Side-chain swaps in a nanobody against multidrug-efflux transporter 1 regulator

The target is multidrug-efflux transporter 1 regulator, a bacterial protein from the Terrabacteria group, and the sequence used here may cover just one domain. The site is mostly helical, with adjoining loops, and mixes hydrophobic and charged side chains.

Target sequence: MENKKLFQIGDVAKMFHISVGSLRRYEQAGLLKPEYTDPETGYRYYSARQFEVLNTIRYLRVLDMPLGQIGEFLGNRDIDVIEAKLLNQKKLIEKKRRELETIECKI

Starting nanobody: QLQLVESGGGLVQAGGSMRLSCAASGSIFFYSFGWHRQAPGKQRELVAAIAGDVTYYDDSVKGRFTISRDNTKNTVYLQMNSLKVEDTAVYYCARTAYGGGELHDYWGQGTQVTVSS

All structures and binding effects described here are computed, and none is measured. Residues are numbered sequentially along each chain, without an antibody numbering scheme. Each variant swaps nanobody residues in the reference, the best design so far, and is compared with it.

The first variant makes two CDR1 swaps, Phe29→Glu and Phe30→Trp. Phe29 rests against target Lys90, and Phe30 against target Leu86 and Leu87. Predicted affinity is essentially unchanged, and the start remains the reference. Glu29 has no lasting partner, while Trp30 lies on target Glu83 and Leu86. The swaps may be individually tolerated or may offset each other.

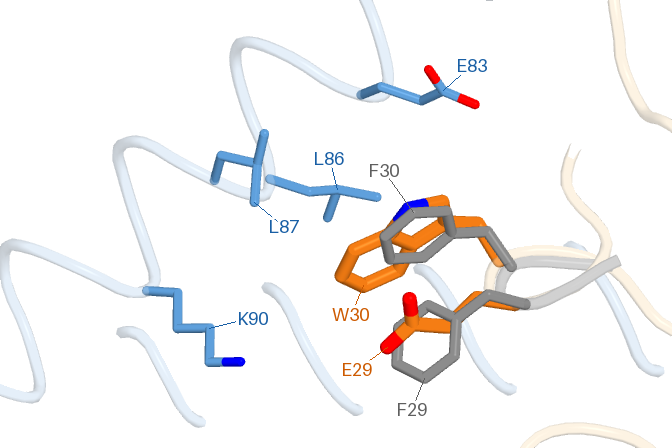
Phe29→Glu and Phe30→Trp, with old side chains gray, new ones orange, and target Glu83, Leu86, Leu87 and Lys90 blue. Only one of the repeated predictions is pictured each time, with dashes for its possible hydrogen bonds; only those that persist from model to model count as bonds in the text.

Next come Val54→Ile, Gly99→Tyr and Asp105→Leu. In CDR2, Val54 touches target Met15 and Phe16; in CDR3, Gly99 has no regular partner and Asp105 forms a salt bridge with target Arg49. The variant ranks far worse. No reliable binding arrangement emerges. Leucine cannot keep the salt bridge, but added bulk at the other positions could also be responsible.

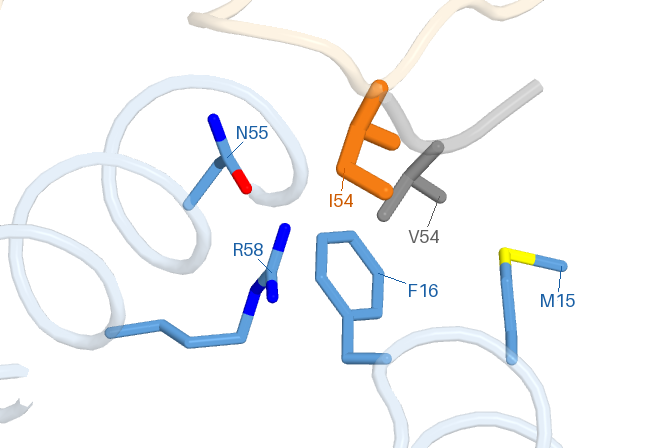
Val54→Ile beside target Met15, Phe16, Asn55 and Arg58.

Phe29→Arg, Val54→Gly and Thr96→Ser alter all three CDRs, at residues touching target Lys90, the Met15 and Phe16 pair, and Arg49, respectively. The predicted loss is large, and the nanobody cannot be placed with confidence. Plausibly, the smaller residues give up packing while arginine brings a like charge toward the target lysine.

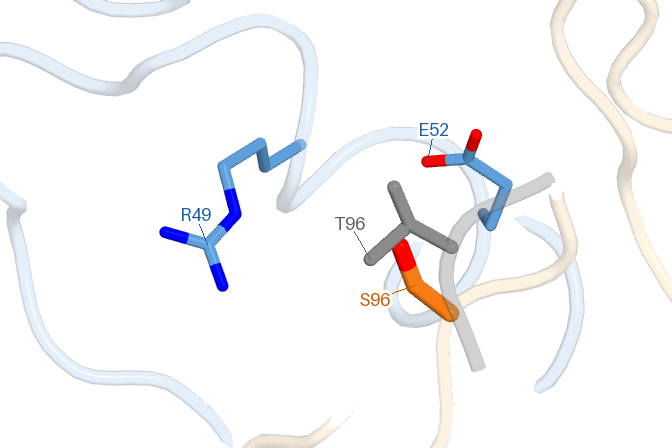
Thr96→Ser beside target Arg49 and Glu52.

Leu103→Phe changes a single CDR3 residue that lies against target Arg49. The variant ranks about the same and is not kept. Phenylalanine reaches target Gln50 as well as Arg49, but the broader contact brings no evident advantage here.

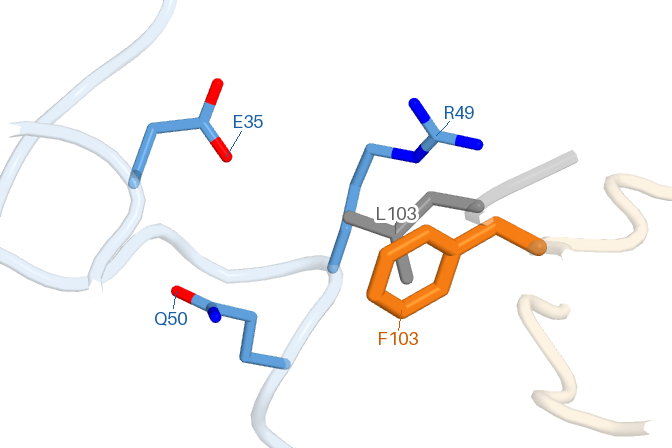
Leu103→Phe with target Glu35, Arg49 and Gln50.

Tyr31→Ile, Tyr56→His and Arg95→His are made together. Tyr31 in CDR1 contacts target Glu83, Tyr56 in CDR2 covers target Lys5 and Phe7, and Arg95 in CDR3 grazes target Ile79. This variant ranks better and becomes the reference. His56 retains target Phe7, Ile31 and His95 lightly touch target Glu52, and binder Ser32 gains a backbone hydrogen bond to that glutamate. Smaller side chains may let CDR1 settle more favorably, though no single swap can be credited.

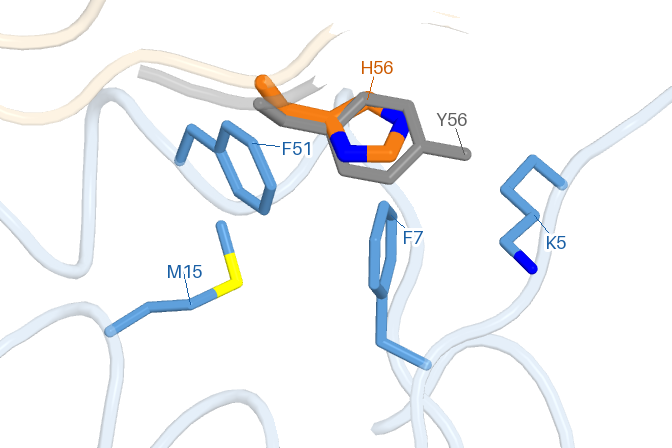
Tyr56→His among target Lys5, Phe7, Met15 and Phe51.

Ile31→Tyr and Leu103→Phe replace residues that brush target Glu52 and rest on target Arg49, respectively. Predicted affinity is lower. Phe103 adds target Gln50, but Tyr31 only skims target Ile79, and backbone hydrogen bonds disappear from binder Ser32 to target Glu52 and from binder Arg44 to target Asn3. Since Phe103 alone was neutral earlier, tyrosine is the likelier cause.

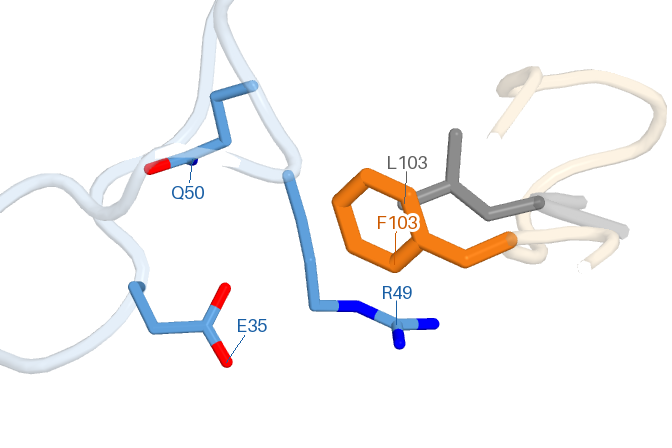
Leu103→Phe near target Glu35, Arg49 and Gln50, with the old binder laid onto the new pose.

The same pair, Ile31→Tyr and Leu103→Phe, is now joined by Gly99→Val, at a position without a stable target contact. The combination is expected to hurt greatly, and it yields no dependable model of the complex. The further drop points to Val99, perhaps because CDR3 needs glycine's small size or backbone freedom there.

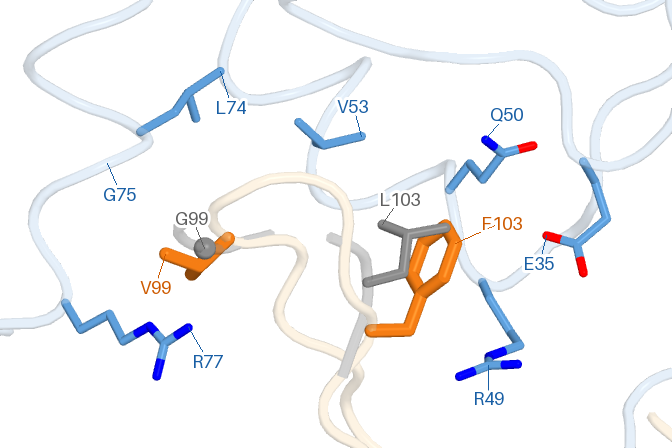
Leu103→Phe and Gly99→Val with target Arg49, Gln50, Val53, Leu74 and Arg77.

His95→Arg restores the starting residue where histidine only just reaches target Glu52. The result is a predicted gain, and the swap is carried forward. Arg95 forms a salt bridge with that glutamate, probably because it is longer than histidine and more reliably charged. Binder Tyr98 also trades target Leu74 for Lys33. The reference now differs from the start only by Ile31 and His56.

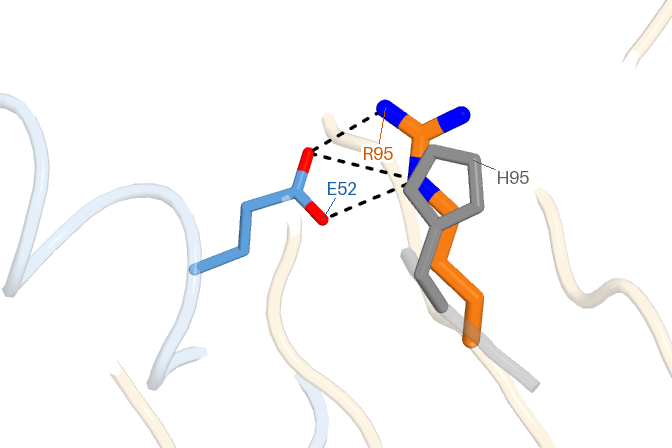
His95→Arg beside target Glu52.

Phe29→Pro, Ala49→Ser and Arg95→Leu come next. In this reference Phe29 lies on target Tyr59, Ala49 in CDR2 meets target Phe51, and Arg95 pairs with target Glu52. Predicted affinity is much lower. Leu95 loses steady contact, Pro29 merely grazes target Ile79 and Ile82, and Ser49 scarcely reaches target Ala48 and Phe51. Losing both the salt bridge and nonpolar packing probably outweighs the contacts gained elsewhere.

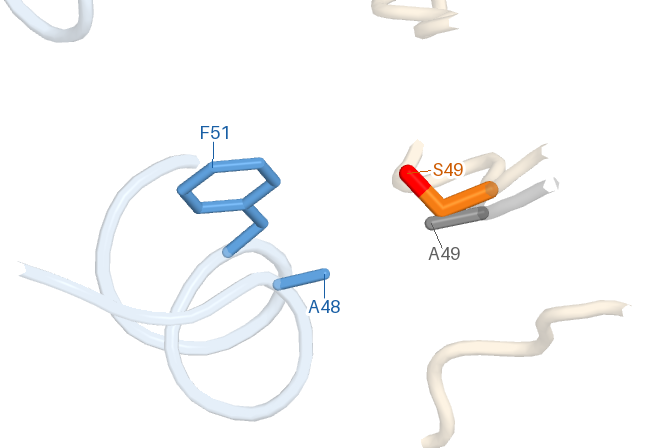
Ala49→Ser beside target Ala48 and Phe51.

Ala51→Thr and Asp105→Glu each enlarge a side chain. Ala51 in CDR2 sits among target Phe16, Phe51 and Asn55, while Asp105 pairs with target Arg49. The variant ranks far worse, with no trustworthy placement on the target. Threonine may crowd its neighbors, or glutamate may put the same charge at an unsuitable distance.

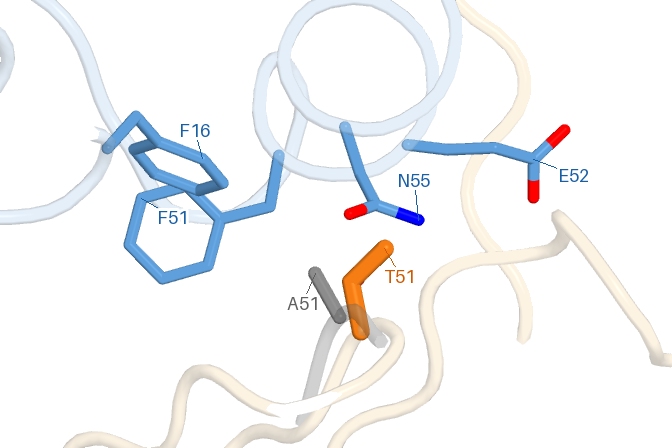
Ala51→Thr near target Phe16, Phe51, Glu52 and Asn55, with the variant laid onto the earlier pose.

Ile31→Tyr and Asp105→Leu act on the light contact with target Glu52 and the salt bridge to target Arg49. A large predicted loss follows, and the binding geometry is uncertain. Every variant that replaces Asp105 fares badly, which suggests that its bridge matters, although the position is never changed alone.

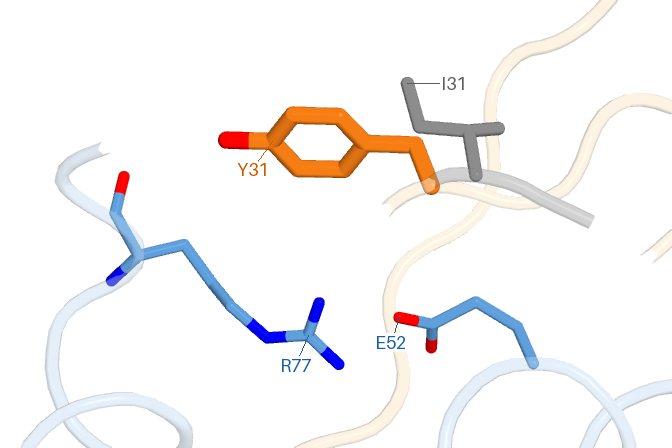
Ile31→Tyr with target Glu52 and Arg77.

Ser32→Met is paired with Ala51→Thr. Ser32 in CDR1 lies against target Glu52 and makes a backbone hydrogen bond to it, and Ala51 adjoins target Phe16, Phe51 and Asn55. The pair is expected to hurt severely. No convincing complex is modelled, possibly because one or both positions lack room for a larger residue.

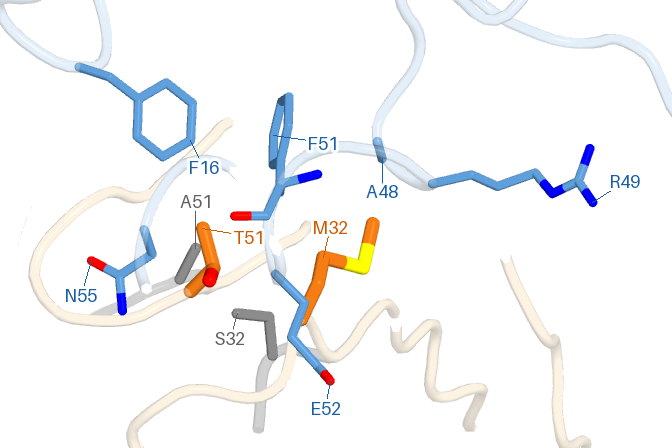
Ser32→Met and Ala51→Thr near target Phe16, Phe51 and Glu52, with the variant laid onto the earlier pose.

Ile31→Tyr, Ser32→Leu and Leu103→Phe change two neighbors of target Glu52 and one of target Arg49. The variant ranks worse. Tyr31 hydrogen-bonds to target Glu83, Leu32 meets target Arg49 and Glu52, and Phe103 spreads over target Arg49, Gln50 and Val53. However, the nanobody shifts, and its Phe30, Arg44 and Leu46 lose contacts. The extra bulk seems to add local interactions at the expense of the overall fit.

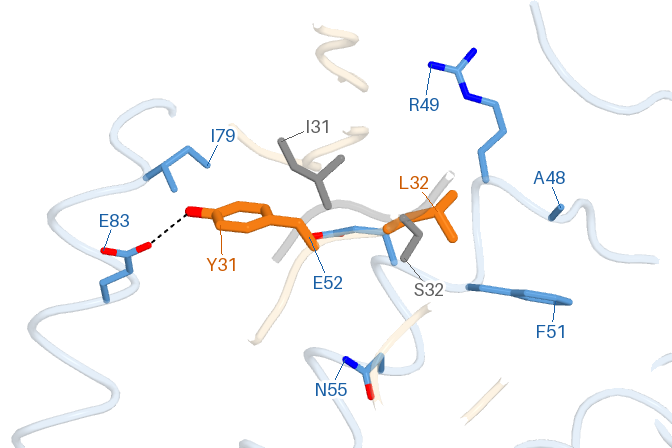
Ser32→Leu and Ile31→Tyr with target Arg49, Glu52, Ile79 and Glu83.

Ile31→Tyr, His56→Tyr and Leu103→Tyr introduce three aromatic hydroxyl groups. Ile31 brushes target Glu52, His56 contacts target Phe7, Met15 and Phe51, and Leu103 touches target Arg49. Predicted affinity is lower. Tyr56 exchanges target Phe51 for Lys5, Tyr103 hydrogen-bonds to target Gln50, and Tyr31 makes only glancing contacts. The nanobody moves and its Ser32 loses the backbone bond to target Glu52, again suggesting that larger residues disturb its seating.

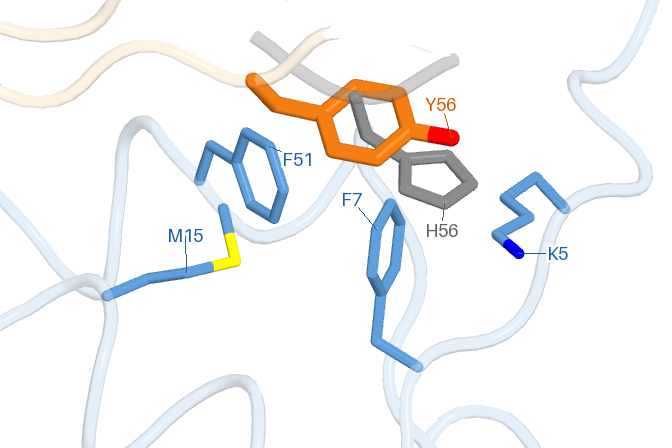
His56→Tyr among target Lys5, Phe7, Met15 and Phe51.

Ser32→Asp, Ala51→Ser and Leu103→Tyr add polarity at residues touching target Glu52, the patch around Phe16 and Phe51, and Arg49, respectively. This variant ranks far worse. In a shifted complex, Asp32 keeps the backbone bond but puts negative charge beside target Glu52. Ser51 hydrogen-bonds to target Asn55 but leaves target Phe51, and Tyr103 has no lasting partner. Repulsion and lost packing are both plausible causes.

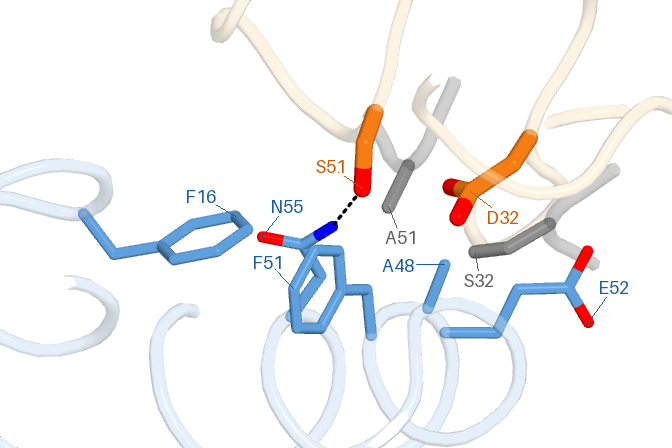
Ser32→Asp and Ala51→Ser with target Phe16, Phe51, Glu52 and Asn55.

Ala51→Val and Thr96→Trp add hydrophobic bulk where alanine meets target Phe16, Phe51 and Asn55 and threonine meets target Arg49. The predicted loss is large, and no credible arrangement is found. Valine suits aromatic neighbors chemically, but its branch may not fit, and tryptophan could be just as obstructive.

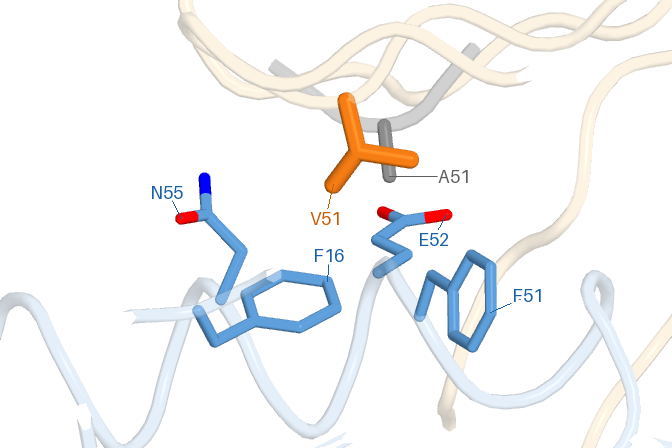
Ala51→Val among target Phe16, Phe51, Glu52 and Asn55.

His56→Val and Leu103→Phe replace the histidine on target Phe7, Met15 and Phe51 and the leucine on target Arg49. Predicted affinity is higher, and both swaps enter the reference. Val56 contacts target Phe7 and Phe51, while Phe103 covers target Arg49 and Gln50. The nanobody shifts, bringing its Ser27 and Phe30 onto target Leu87 and moving its Phe29 from target Tyr59 to Lys90. Compact, nonpolar valine probably suits the aromatic patch. Phe103 alone was neutral, but in a different background, so it may contribute here.

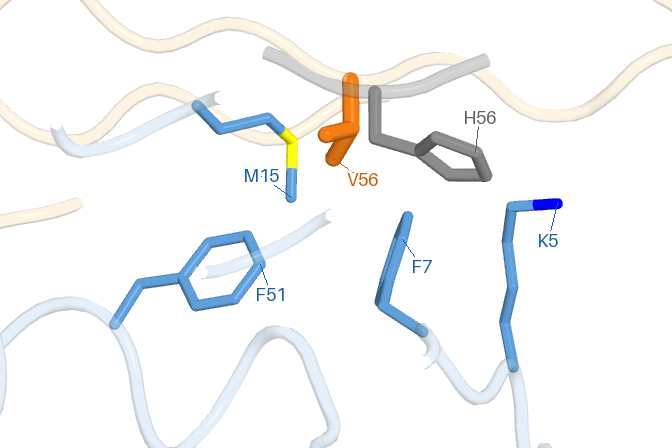
His56→Val among target Lys5, Phe7, Met15 and Phe51.

Val54→Met, Tyr57→Asp and Gly100→Tyr involve CDR2 and CDR3. Val54 rests on target Met15 and Phe16, Tyr57 skims target Lys5, and Gly100 makes backbone-to-backbone hydrogen bonds with target Leu74 and Asn76. The variant ranks far worse. Met54 adds target Phe51 and Asp57 makes a backbone bond to target Lys5, but Tyr100 simply leans on target Gly75. Loss of the glycine's bonds, together with a shift that removes CDR1 contacts with target Leu87 and Lys90, may explain the drop.

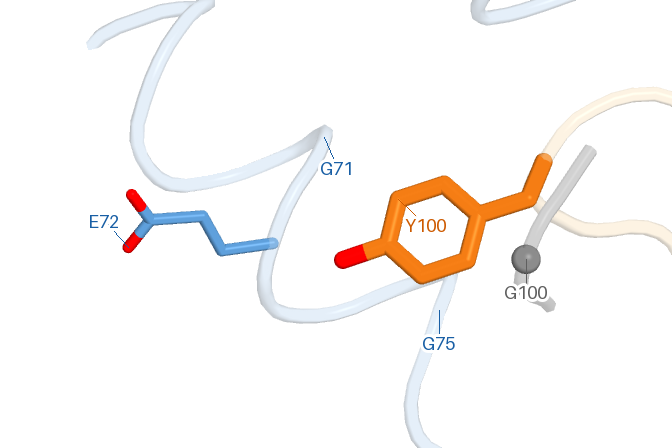
Gly100→Tyr near target Gly71, Glu72 and Gly75, with the old binder laid onto the new pose.

Ser32→Ala, Gly100→Arg and Gly101→Phe change the serine bonded to target Glu52, the glycine bonded to target Leu74 and Asn76, and its neighbor, which grazes target Leu74. The set is expected to hurt. Ala32 keeps the backbone bond, Phe101 touches target Gly75, and Arg100 now bonds to the backbone of target Arg77 and forms a salt bridge with target Asp78. Binder Ser27, His36 and Phe103 lose contacts, so rearranging CDR3 may cost more than the new bridge returns.

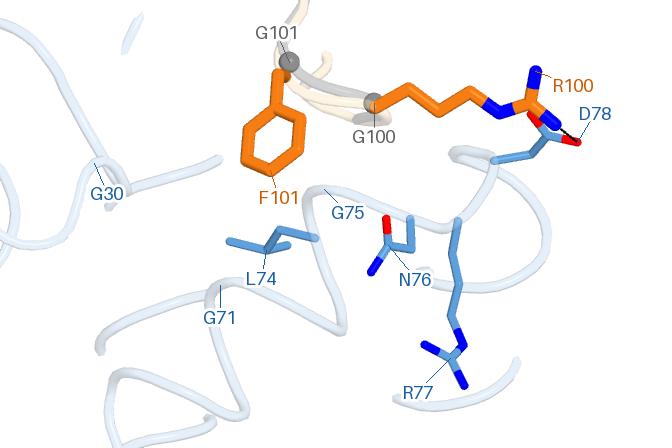
Gly100→Arg and Gly101→Phe with target Leu74, Gly75, Asn76, Arg77 and Asp78.

The best design overall carries Tyr31→Ile, Tyr56→Val and Leu103→Phe relative to the start. It ranks far better than the start, and its interface is predicted with confidence.

Final nanobody: QLQLVESGGGLVQAGGSMRLSCAASGSIFFISFGWHRQAPGKQRELVAAIAGDVTVYDDSVKGRFTISRDNTKNTVYLQMNSLKVEDTAVYYCARTAYGGGEFHDYWGQGTQVTVSS

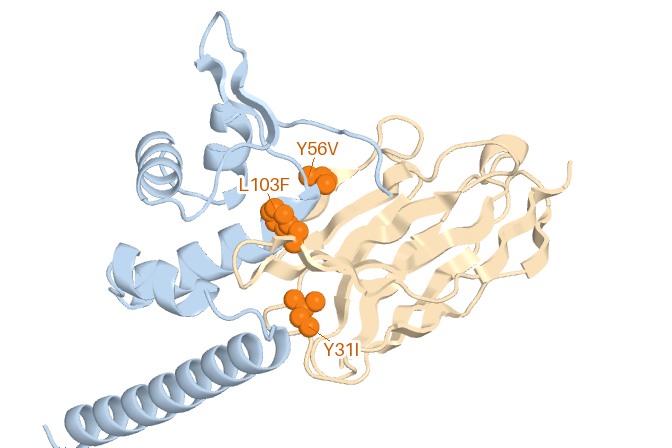
The whole final complex, with the target pale blue, the binder pale orange and side chains that differ from the start as orange spheres.

The predictions favor compact, nonpolar CDR2 residues against target Phe7, Met15, Phe16 and Phe51: alanine at binder position 51 and valines at 54 and 56. Target Glu52 is best met by binder Arg95, whose advantage over histidine is shown by a single swap, and by a small, uncharged Ser32, with isoleucine preferred to tyrosine at 31. Binder Phe30 supplies an aromatic face for target Tyr59, Leu86 and Leu87, while binder Thr96 and Phe103 lie against target Arg49. Glycines appear to suit the middle of CDR3, where Gly100 bonds to the backbone of target Leu74 and Asn76.

The predictions disfavor bulk at binder positions 32, 51 and 99 through 101, negative charge beside target Glu52, and replacement of binder Arg95 or Asp105. Most of these cautions rest on combined swaps and are less certain for any one position. Across the series, a new hydrogen bond or salt bridge is not enough for a predicted gain, and each must be weighed against what the rest of the interface gives up.